The target was serine-threonine kinase receptor-associated protein.

Target sequence: ARLTIDLIAGHSSAIKKSLWCNDDSQILSAAEDKTVRLWDSRSMEEVKTLTFDTSVSSMEYLADGETLVITYGKTIAFYNALSLDLIKTVEAPAPINSASLHPEKDFFVAGGDDFKLYKFDYSTKEELESYKGHFGPVHCVRFSPDGELYASGSEDGTLRLWQTAVGKTYGLWKCVLPEDLGTENSEQLYSSTPEIKA

Starting nanobody, numbered sequentially along its chain: QVQLVESGGGLVQAGGSLRLSCAASGFTVSTSSMGWYRQAPGKQRELVAAILDDGELLYADFVKGRFTISRGNAKNTVYLQMNSLSVEDTAVYYCATYMRASPSERPRFYWGQGTQVTVSS

Structure prediction before any mutation:
């Protein structure tokens, strides 16, 4: 429906993010009151509240429904998506605006105010590498659903695509970086009969 | 007051070279992230090159090794050396920095007025 069905009143400041979760039975919201709150979508009752030192900068709910990624300040935090119990935290060298966990849950990427993209090992929490790909704060990062690529968006006005595994090329209809297309296999990509992935 | 003034544009034959300069005032170039953007007629402004405050270099994919960004230590100036120019490089080139002007302000981009580069075939 296009009309307001219900009103949730529980945050004390601007709500900046919301998402459906847990088979659409619940809603998560994040606000400038430094909380993330879980609501039952049918009763509209608050189920749980998480409180942070600073405002949350991003939330990602993984497609398998098991993990919630929250960023705030320099912290990237991982929660069990059902219980909202904390799994782990990782501290970045600079404030983080967005993070995304690879679908295989082996590593994650993050970006923030120092213009960099970071790649961290999920199990060890160690920084694996960082990339100098933007001339301005990174505001969003997200893995593709199959985990083969990730995208980053920045204040510098660019959206960039990154290969998750260096040198891996499928020769398929998938999106690749423009320079890869211009130099080698652009005709092969157009001639292939696509296999449906969605 | 943060100000950026570009110079060094002009008309050049394809295959030629130009060196653009961006003189900065109101802040120190050697410890700031600095960038060059360009805007061709009918197109959106696009990032060409940047040198970050830690010395890391960024180049747009279309640069393909032809351009080099650098700083002038004593001159508070950033440069863009452009070699092997083609007609597709014809644009107004802008110098930019992302910074806060005072402790109470949020960071934002500051832009120069631009310098025209025209590449003839």
């Amino acid at each position: 429906a296009r009309l307001t069905i219900d009103l949730i009143a529980g945050h004390s400041s601007a709500i900046k993010k919301s998402l459906w979760c847990n088979d659409d039975s619940q809603i998560l919201s994040a606000a400038e009151d430094k909380t993330v709150r879980l609501w039952d979508s049918r009763s509209m009752e608050e189920v749980k509240t998480l409180t942070f030192d600073t405002s949350v900068s991003s939330m990602e709910y993984l497609a398998d429904g098991e993990t919630l990624v929250i960023t705030y300040g320099k912290t990237i935090a991982f929660y069990n998506a059902l219980s909202l119990d904390l799994i782990k935290t990782v501290e970045a060298p600079a404030p983080i605006n967005s993070a995304s966990l690879h679908p295989e849950k082996d590593f994650f990427v993050a970006g923030g105010d120092d213009f960099k993209l970071y790649k961290f090992d999920y199990s060890t929490k160690e920084e694996l590498e960082s990339y100098k790909g933007h001339f301005g704060p990174v505001h969003c990062v997200r893995f593709s659903p199959d985990g083969e690529l990730y995208a980053s968006g920045s204040e510098d006005g660019t959206l960039r695509l990154w290969q998750t595994a260096v040198g891996k090329t499928y020769g398929l209809w998938k999106c690749v970086l423009p320079e890869d297309l211009g130099t080698e296999n652009s005709e092969q990509l157009y001639s292939s009969t696509p296999e449906i992935k969605a | 007051q943060v100000q950026l003034v570009e110079s060094g544009g002009g008309l050049v034959q394809a295959g030629g070279s130009l060196r653009l300069s961006c003189a900065a005032s109101g802040f120190t170039v050697s410890t700031s992230s600095m960038g060059w953007y360009r805007q061709a007629p009918g197109k959106q402004r696009e990032l060409v090159a940047a040198i970050l405050d830690d010395g890391e270099l960024l180049y747009a994919d279309f640069v393909k090794g032809r351009f080099t960004i650098s700083r002038g230590n004593a001159k508070n100036t950033v440069y863009l050396q452009m070699n092997s120019l083609s007609v597709e490089d014809t644009a107004v080139y802008y110098c930019a920095t992302y910074m806060r002007a005072s402790p109470s302000e949020r960071p934002r981009f500051y832009w120069g007025q631009g310098t025209q580069v025209t590449v003839s075939s």

All structures and binding outcomes described here were computed, and none was measured.

## Candidate 1: Ile33

The first change put isoleucine in place of Ser33, a binder CDR1 residue that rested against target Phe135. It was predicted to weaken binding, so the starting nanobody remained the working design. No reliable pose emerged, though a branched, nonpolar side chain may have been ill suited to the site.

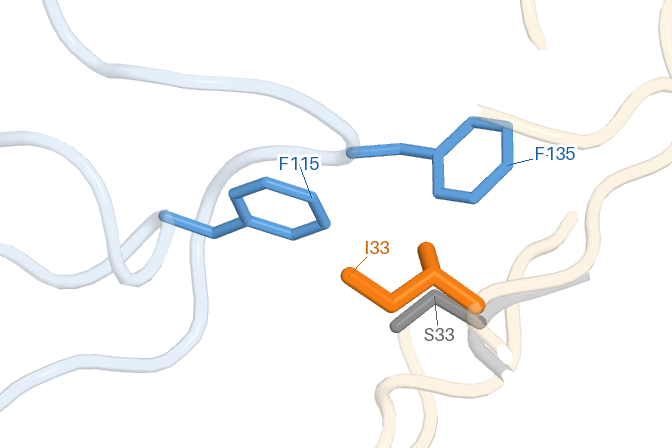
Isoleucine (orange) in place of binder Ser33 (gray), with target Phe115 and Phe135 (blue). The close-ups each come from a single predicted structure, whose polar contacts are dashed; the description keeps to bonds found in a majority of the models.

## Candidate 2: Ser54

In the binder's CDR2, Asp54 only grazed target Lys132. With serine in its place, the binder was predicted to bind less tightly, and the change was dropped. The complex could not be modelled with confidence, but losing a negative charge near the lysine was a plausible cause.

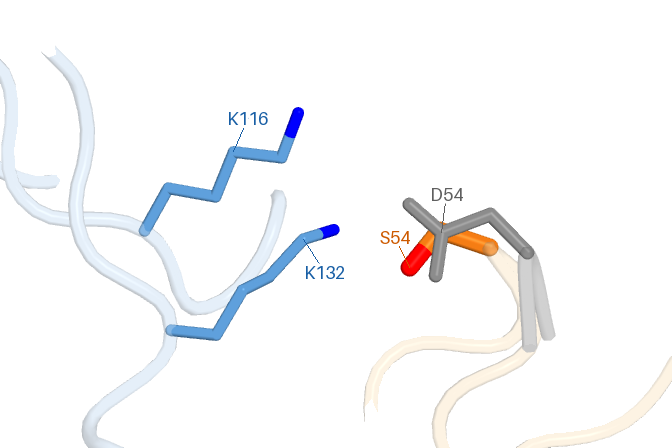
Serine in place of binder Asp54, with target Lys116 and Lys132.

## Candidate 3: Asp33

Aspartate was tried in place of binder Ser33, against target Phe135. The prediction was a gain in affinity, and this became the working design. In a shifted pose, Asp33 touched target Phe115 as well as Phe135 and formed a salt bridge with target Lys132. That pairing of opposite charges probably contributed to the gain.

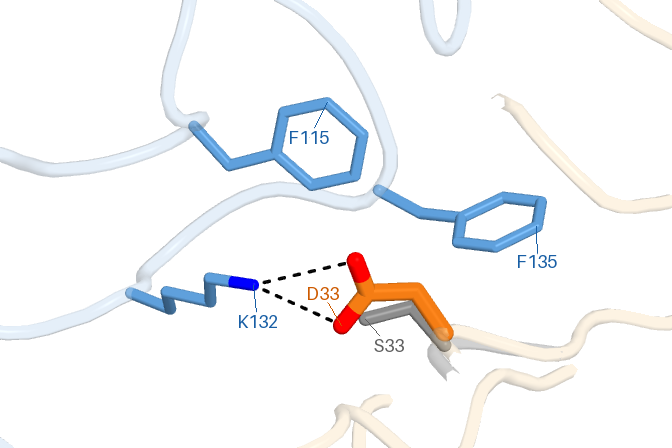
Aspartate in place of binder Ser33, with target Phe115, Lys132 and Phe135.

## Candidate 4: Trp33

Tryptophan went in place of binder Asp33, which contacted target Phe115, Lys132 and Phe135. The variant showed greatly reduced predicted binding and was set aside. It had no dependable pose, but the large, uncharged ring could not form the salt bridge and may also have crowded the site.

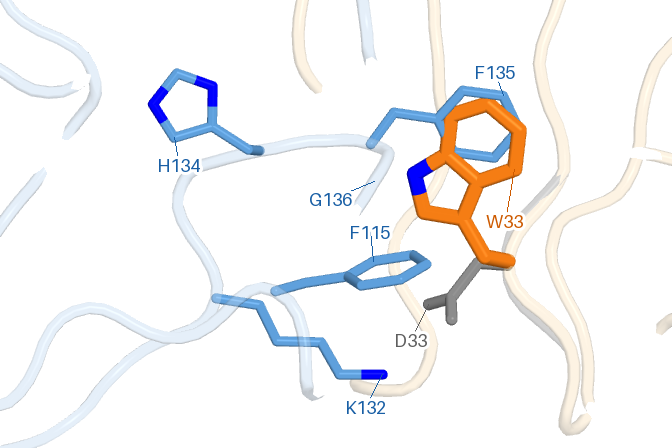
Tryptophan in place of binder Asp33, with target Phe115, Lys132 and Phe135.

## Candidate 5: Asp58

This candidate had aspartate in place of Leu58, a CDR2 residue lying against target Gly133, His134, Phe135 and Arg160. The computed effect was strongly unfavorable, and leucine stayed. No trustworthy pose was found. Burying a charge there may have cost more than the nearby arginine could repay.

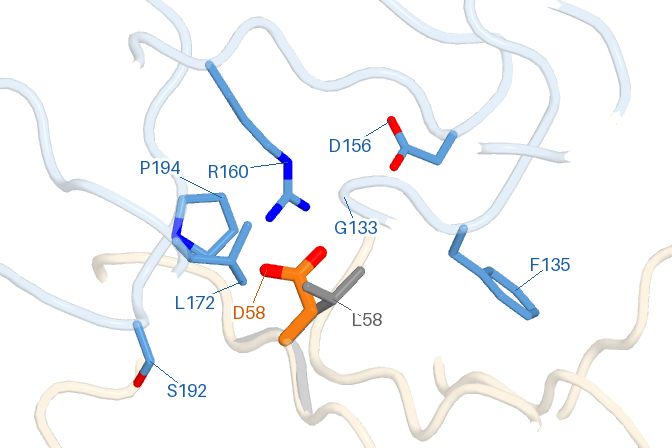
Aspartate in place of binder Leu58, with target Gly133, Phe135, Asp156 and Arg160.

## Candidate 6: Val58

Valine in place of binder Leu58 offered a shorter, still nonpolar side chain to the same target patch. It was predicted to weaken binding sharply and was discarded. The pose was again uncertain, but the result suggested that leucine's reach and shape mattered along with its hydrophobicity.

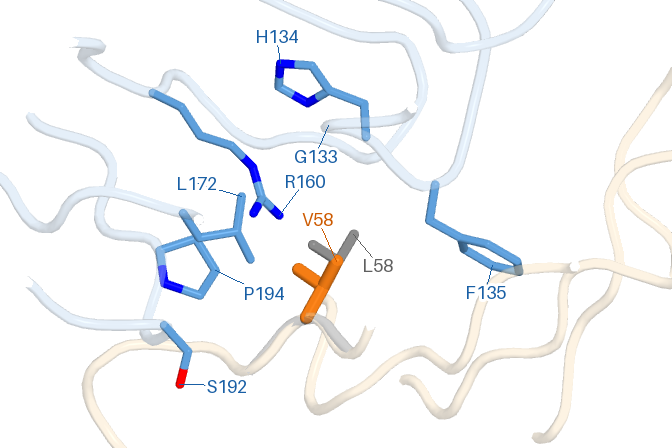
Valine in place of binder Leu58, with target Gly133, His134, Phe135 and Arg160.

## Candidate 7: Tyr109

In the binder's CDR3, Phe109 leaned on target Phe135 and Glu155. With tyrosine in its place, the binder was predicted to bind more tightly, and the change joined the working design. Tyr109 kept those contacts and added hydrogen bonds to the backbone of target Phe135 and Asp156. Its hydroxyl likely anchored a ring that already fitted well.

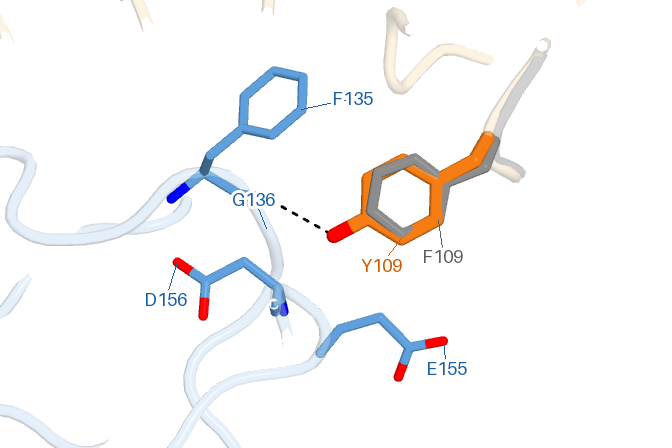
Tyrosine in place of binder Phe109, with target Phe135, Glu155 and Asp156.

## Candidate 8: Val34

Valine was put in place of Met34, a CDR1 residue in slight contact with target Phe135. The prediction suggested no real difference, and methionine was retained. Valine's contact was equally faint, so the position probably contributed little to the interface.

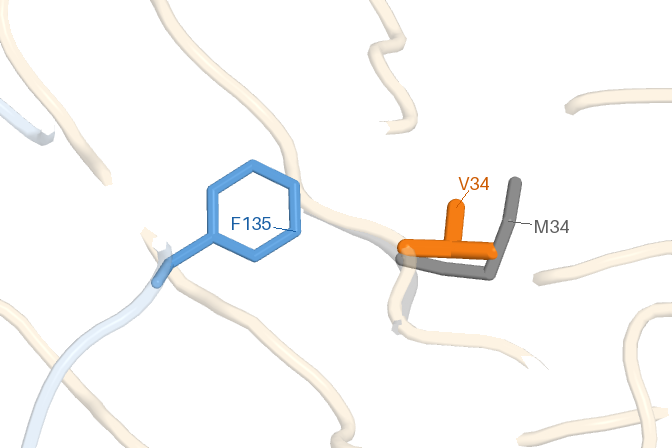
Valine in place of binder Met34, with target Phe135.

## Candidate 9: Arg59

Arginine went in place of Tyr59, a CDR2 residue that brushed target Leu172. The variant showed essentially unchanged predicted binding and was not adopted. Arg59 only skimmed target Arg160, apparently too lightly for the like charges to matter.

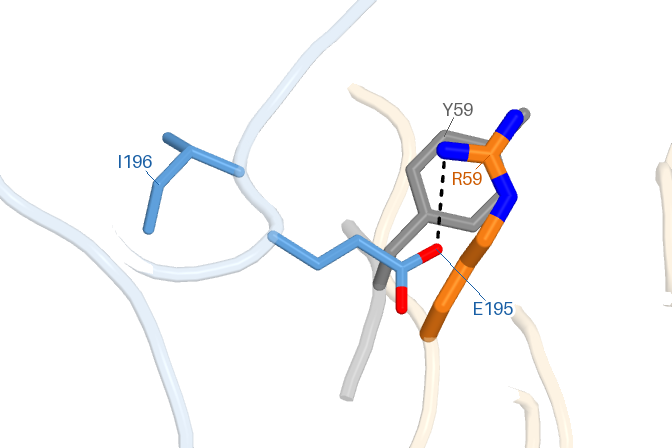
Arginine in place of binder Tyr59, with target Glu195 and Ile196.

## Candidate 10: Met96

This candidate had methionine in place of Ala96, which sat at the base of CDR3 against target Phe135. The computed effect was unfavorable, and alanine stayed. Met96 touched the same target ring without gaining another partner, suggesting little room for a longer side chain.

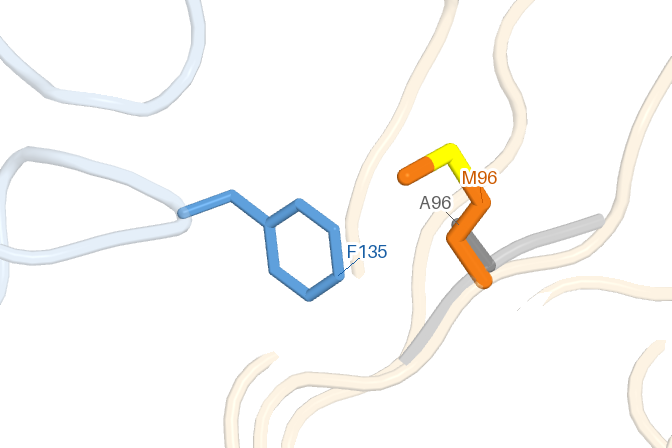
Methionine in place of binder Ala96, with target Phe135.

## Candidate 11: Thr56

Threonine went in place of Glu56, a CDR2 residue in marginal contact with target Lys132. The change strengthened predicted binding and was carried forward with Asp33 and Tyr109. The pose shifted, but Thr56 still only grazed the lysine, so its contacts did not explain the gain.

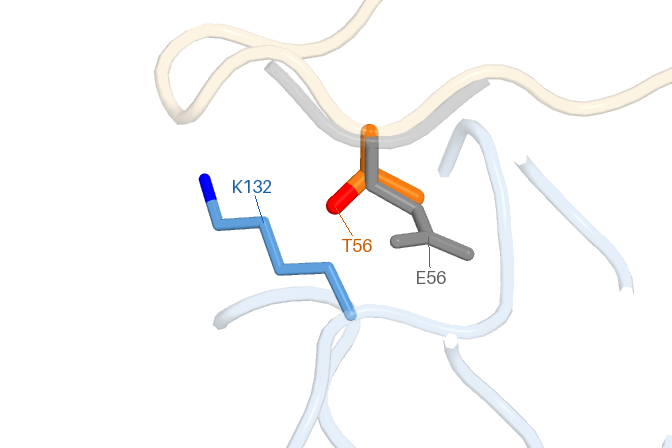
Threonine in place of binder Glu56, with target Lys132.

## Candidate 12: Arg96

Binder Ala96 still lay against target Phe135. With arginine in its place, the binder was predicted to bind far less tightly, and the change was rejected. Arg96 reached the same ring, but the pose moved, and binder Tyr109 lost both its packing against target Phe135 and its hydrogen bond to the backbone of target Asp156. As with methionine, bulk was the likely problem, perhaps worsened here by charge.

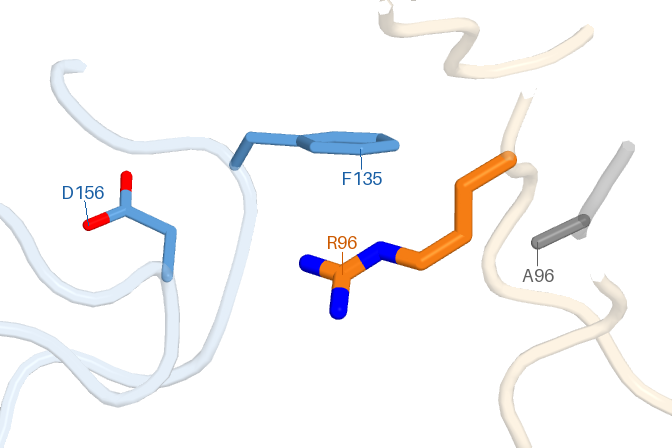
Arginine in place of binder Ala96, with target Phe135 and Asp156.

## Candidate 13: Arg59 with Thr56

Arginine in place of binder Tyr59 was tried on the updated working design, where the tyrosine lightly touched target Arg160. Again no real difference was predicted, and tyrosine remained. In a shifted pose, Arg59 made only glancing contact with target Arg160 and Tyr190, consistent with a peripheral position.

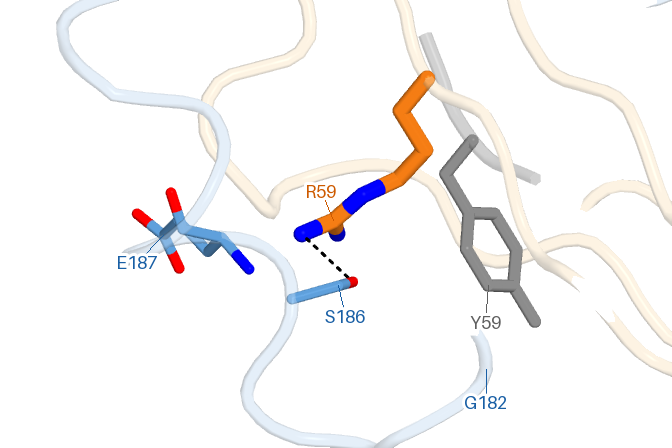
Arginine in place of binder Tyr59, with target Gly182, Ser186 and Glu187.

## Candidate 14: Tyr54

Tyrosine went in place of binder Asp54, which just reached target Lys132. The variant showed reduced predicted binding and was dropped. Tyr54 found no stable partner, and as the pose shifted, binder Asp53 settled against target Lys132 while binder Leu58 lost contact with target Phe135. Both neutral replacements had now fared worse, suggesting that the charge at position 54 was useful.

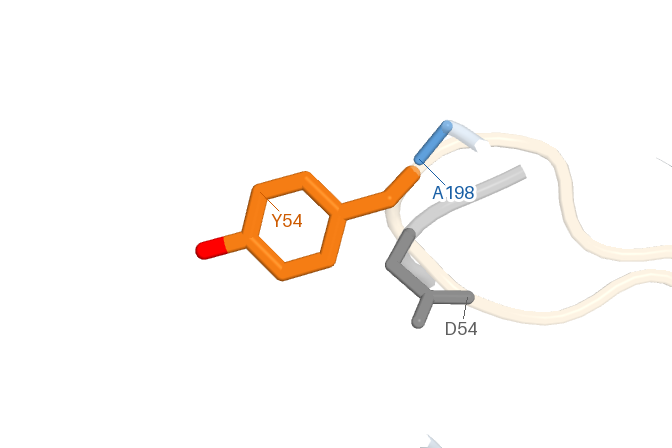
Tyrosine in place of binder Asp54, with target Ala198.

## Candidate 15: Tyr57

This candidate had tyrosine in place of Leu57, a CDR2 residue with no consistent target contact. The computed effect was roughly neutral, and leucine was kept. The pose shifted and brought binder Asp54 against target Lys132, but Tyr57 itself stayed unengaged, which probably explained the tolerance.

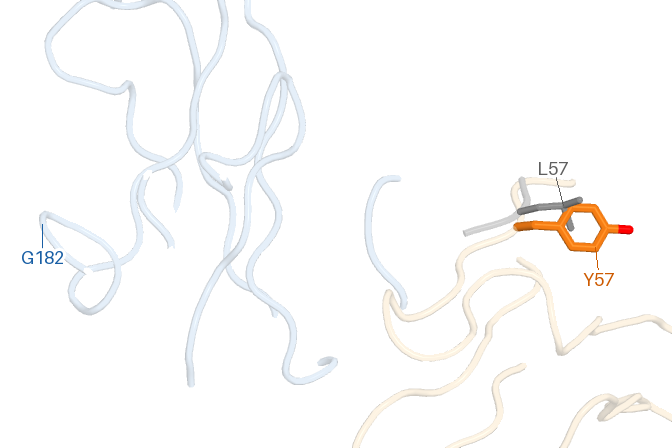
Tyrosine in place of binder Leu57, with target Gly182.

## Candidate 16: Glu33

Glutamate in place of binder Asp33 lengthened the side chain that paired with target Lys132 and touched target Phe115 and Phe135. It left predicted binding about as it was, and aspartate stayed. Glu33 preserved these contacts despite a shift in pose, implying that the charge mattered more than the exact length.

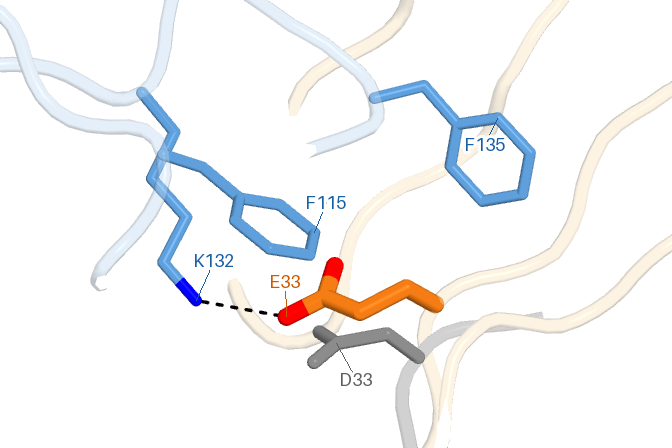
Glutamate in place of binder Asp33, with target Phe115, Lys132 and Phe135.

## Candidate 17: Met98

In the binder's CDR3, Tyr98 rested on target Phe115 and Pro137. With methionine in its place, the binder was predicted to bind far less tightly, and tyrosine was retained. Met98 kept both partners, and the shifted pose added a salt bridge between binder Arg106 and target Asp113. The contacts alone did not explain the loss, though a flat aromatic ring may have fitted the two target rings better than a flexible chain.

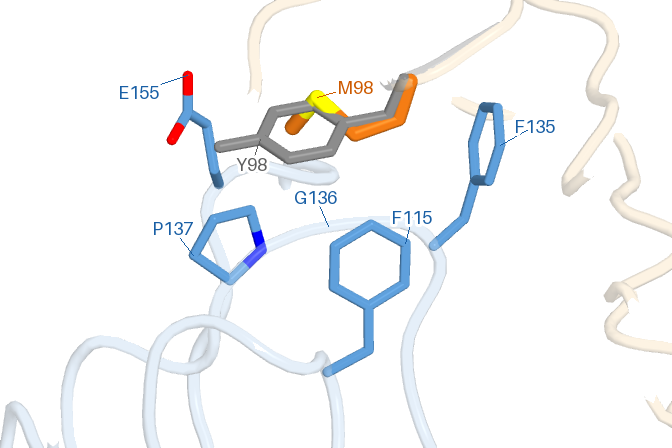
Methionine in place of binder Tyr98, with target Phe115, Phe135, Pro137 and Glu155.

## The resulting design

Candidate 11 was the best overall, carrying aspartate in place of Ser33, threonine in place of Glu56 and tyrosine in place of Phe109. Its predicted binding was far better than that of the starting nanobody, and its interface was modelled with moderate confidence.

Final sequence: QVQLVESGGGLVQAGGSLRLSCAASGFTVSTSDMGWYRQAPGKQRELVAAILDDGTLLYADFVKGRFTISRGNAKNTVYLQMNSLSVEDTAVYYCATYMRASPSERPRYYWGQGTQVTVSS

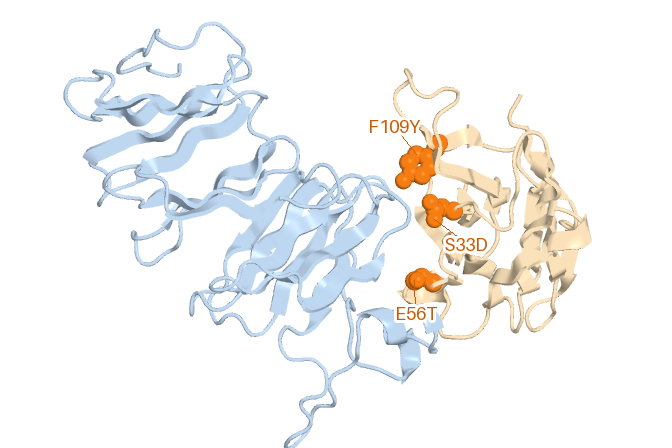
The final complex, with the target pale blue, the binder pale orange, and binder Asp33, Thr56 and Tyr109 as orange spheres.

The predictions favored a binder that surrounded target Phe135, here with Asp33, Tyr37, Leu47, Ala50, Leu52, Leu58, Ala96 and Tyr109. Polar contacts bordered this packing. Binder Asp33 and Asp53 formed salt bridges with target Lys132, while binder Tyr37 and Tyr109 made hydrogen bonds to the backbone of target Asp156.

The preferred binder side chains were an acid at 33, aspartate at 54, leucine at 58, a small residue at 96, and tyrosine at both 98 and 109. Threonine was favored at 56 for unclear reasons, and positions 34, 57 and 59 tolerated the changes tried. The predictions argued against nonpolar bulk at 33, losing the charge at 54, a shorter or acidic residue at 58, long side chains at 96, and removing the aromatic ring at 98.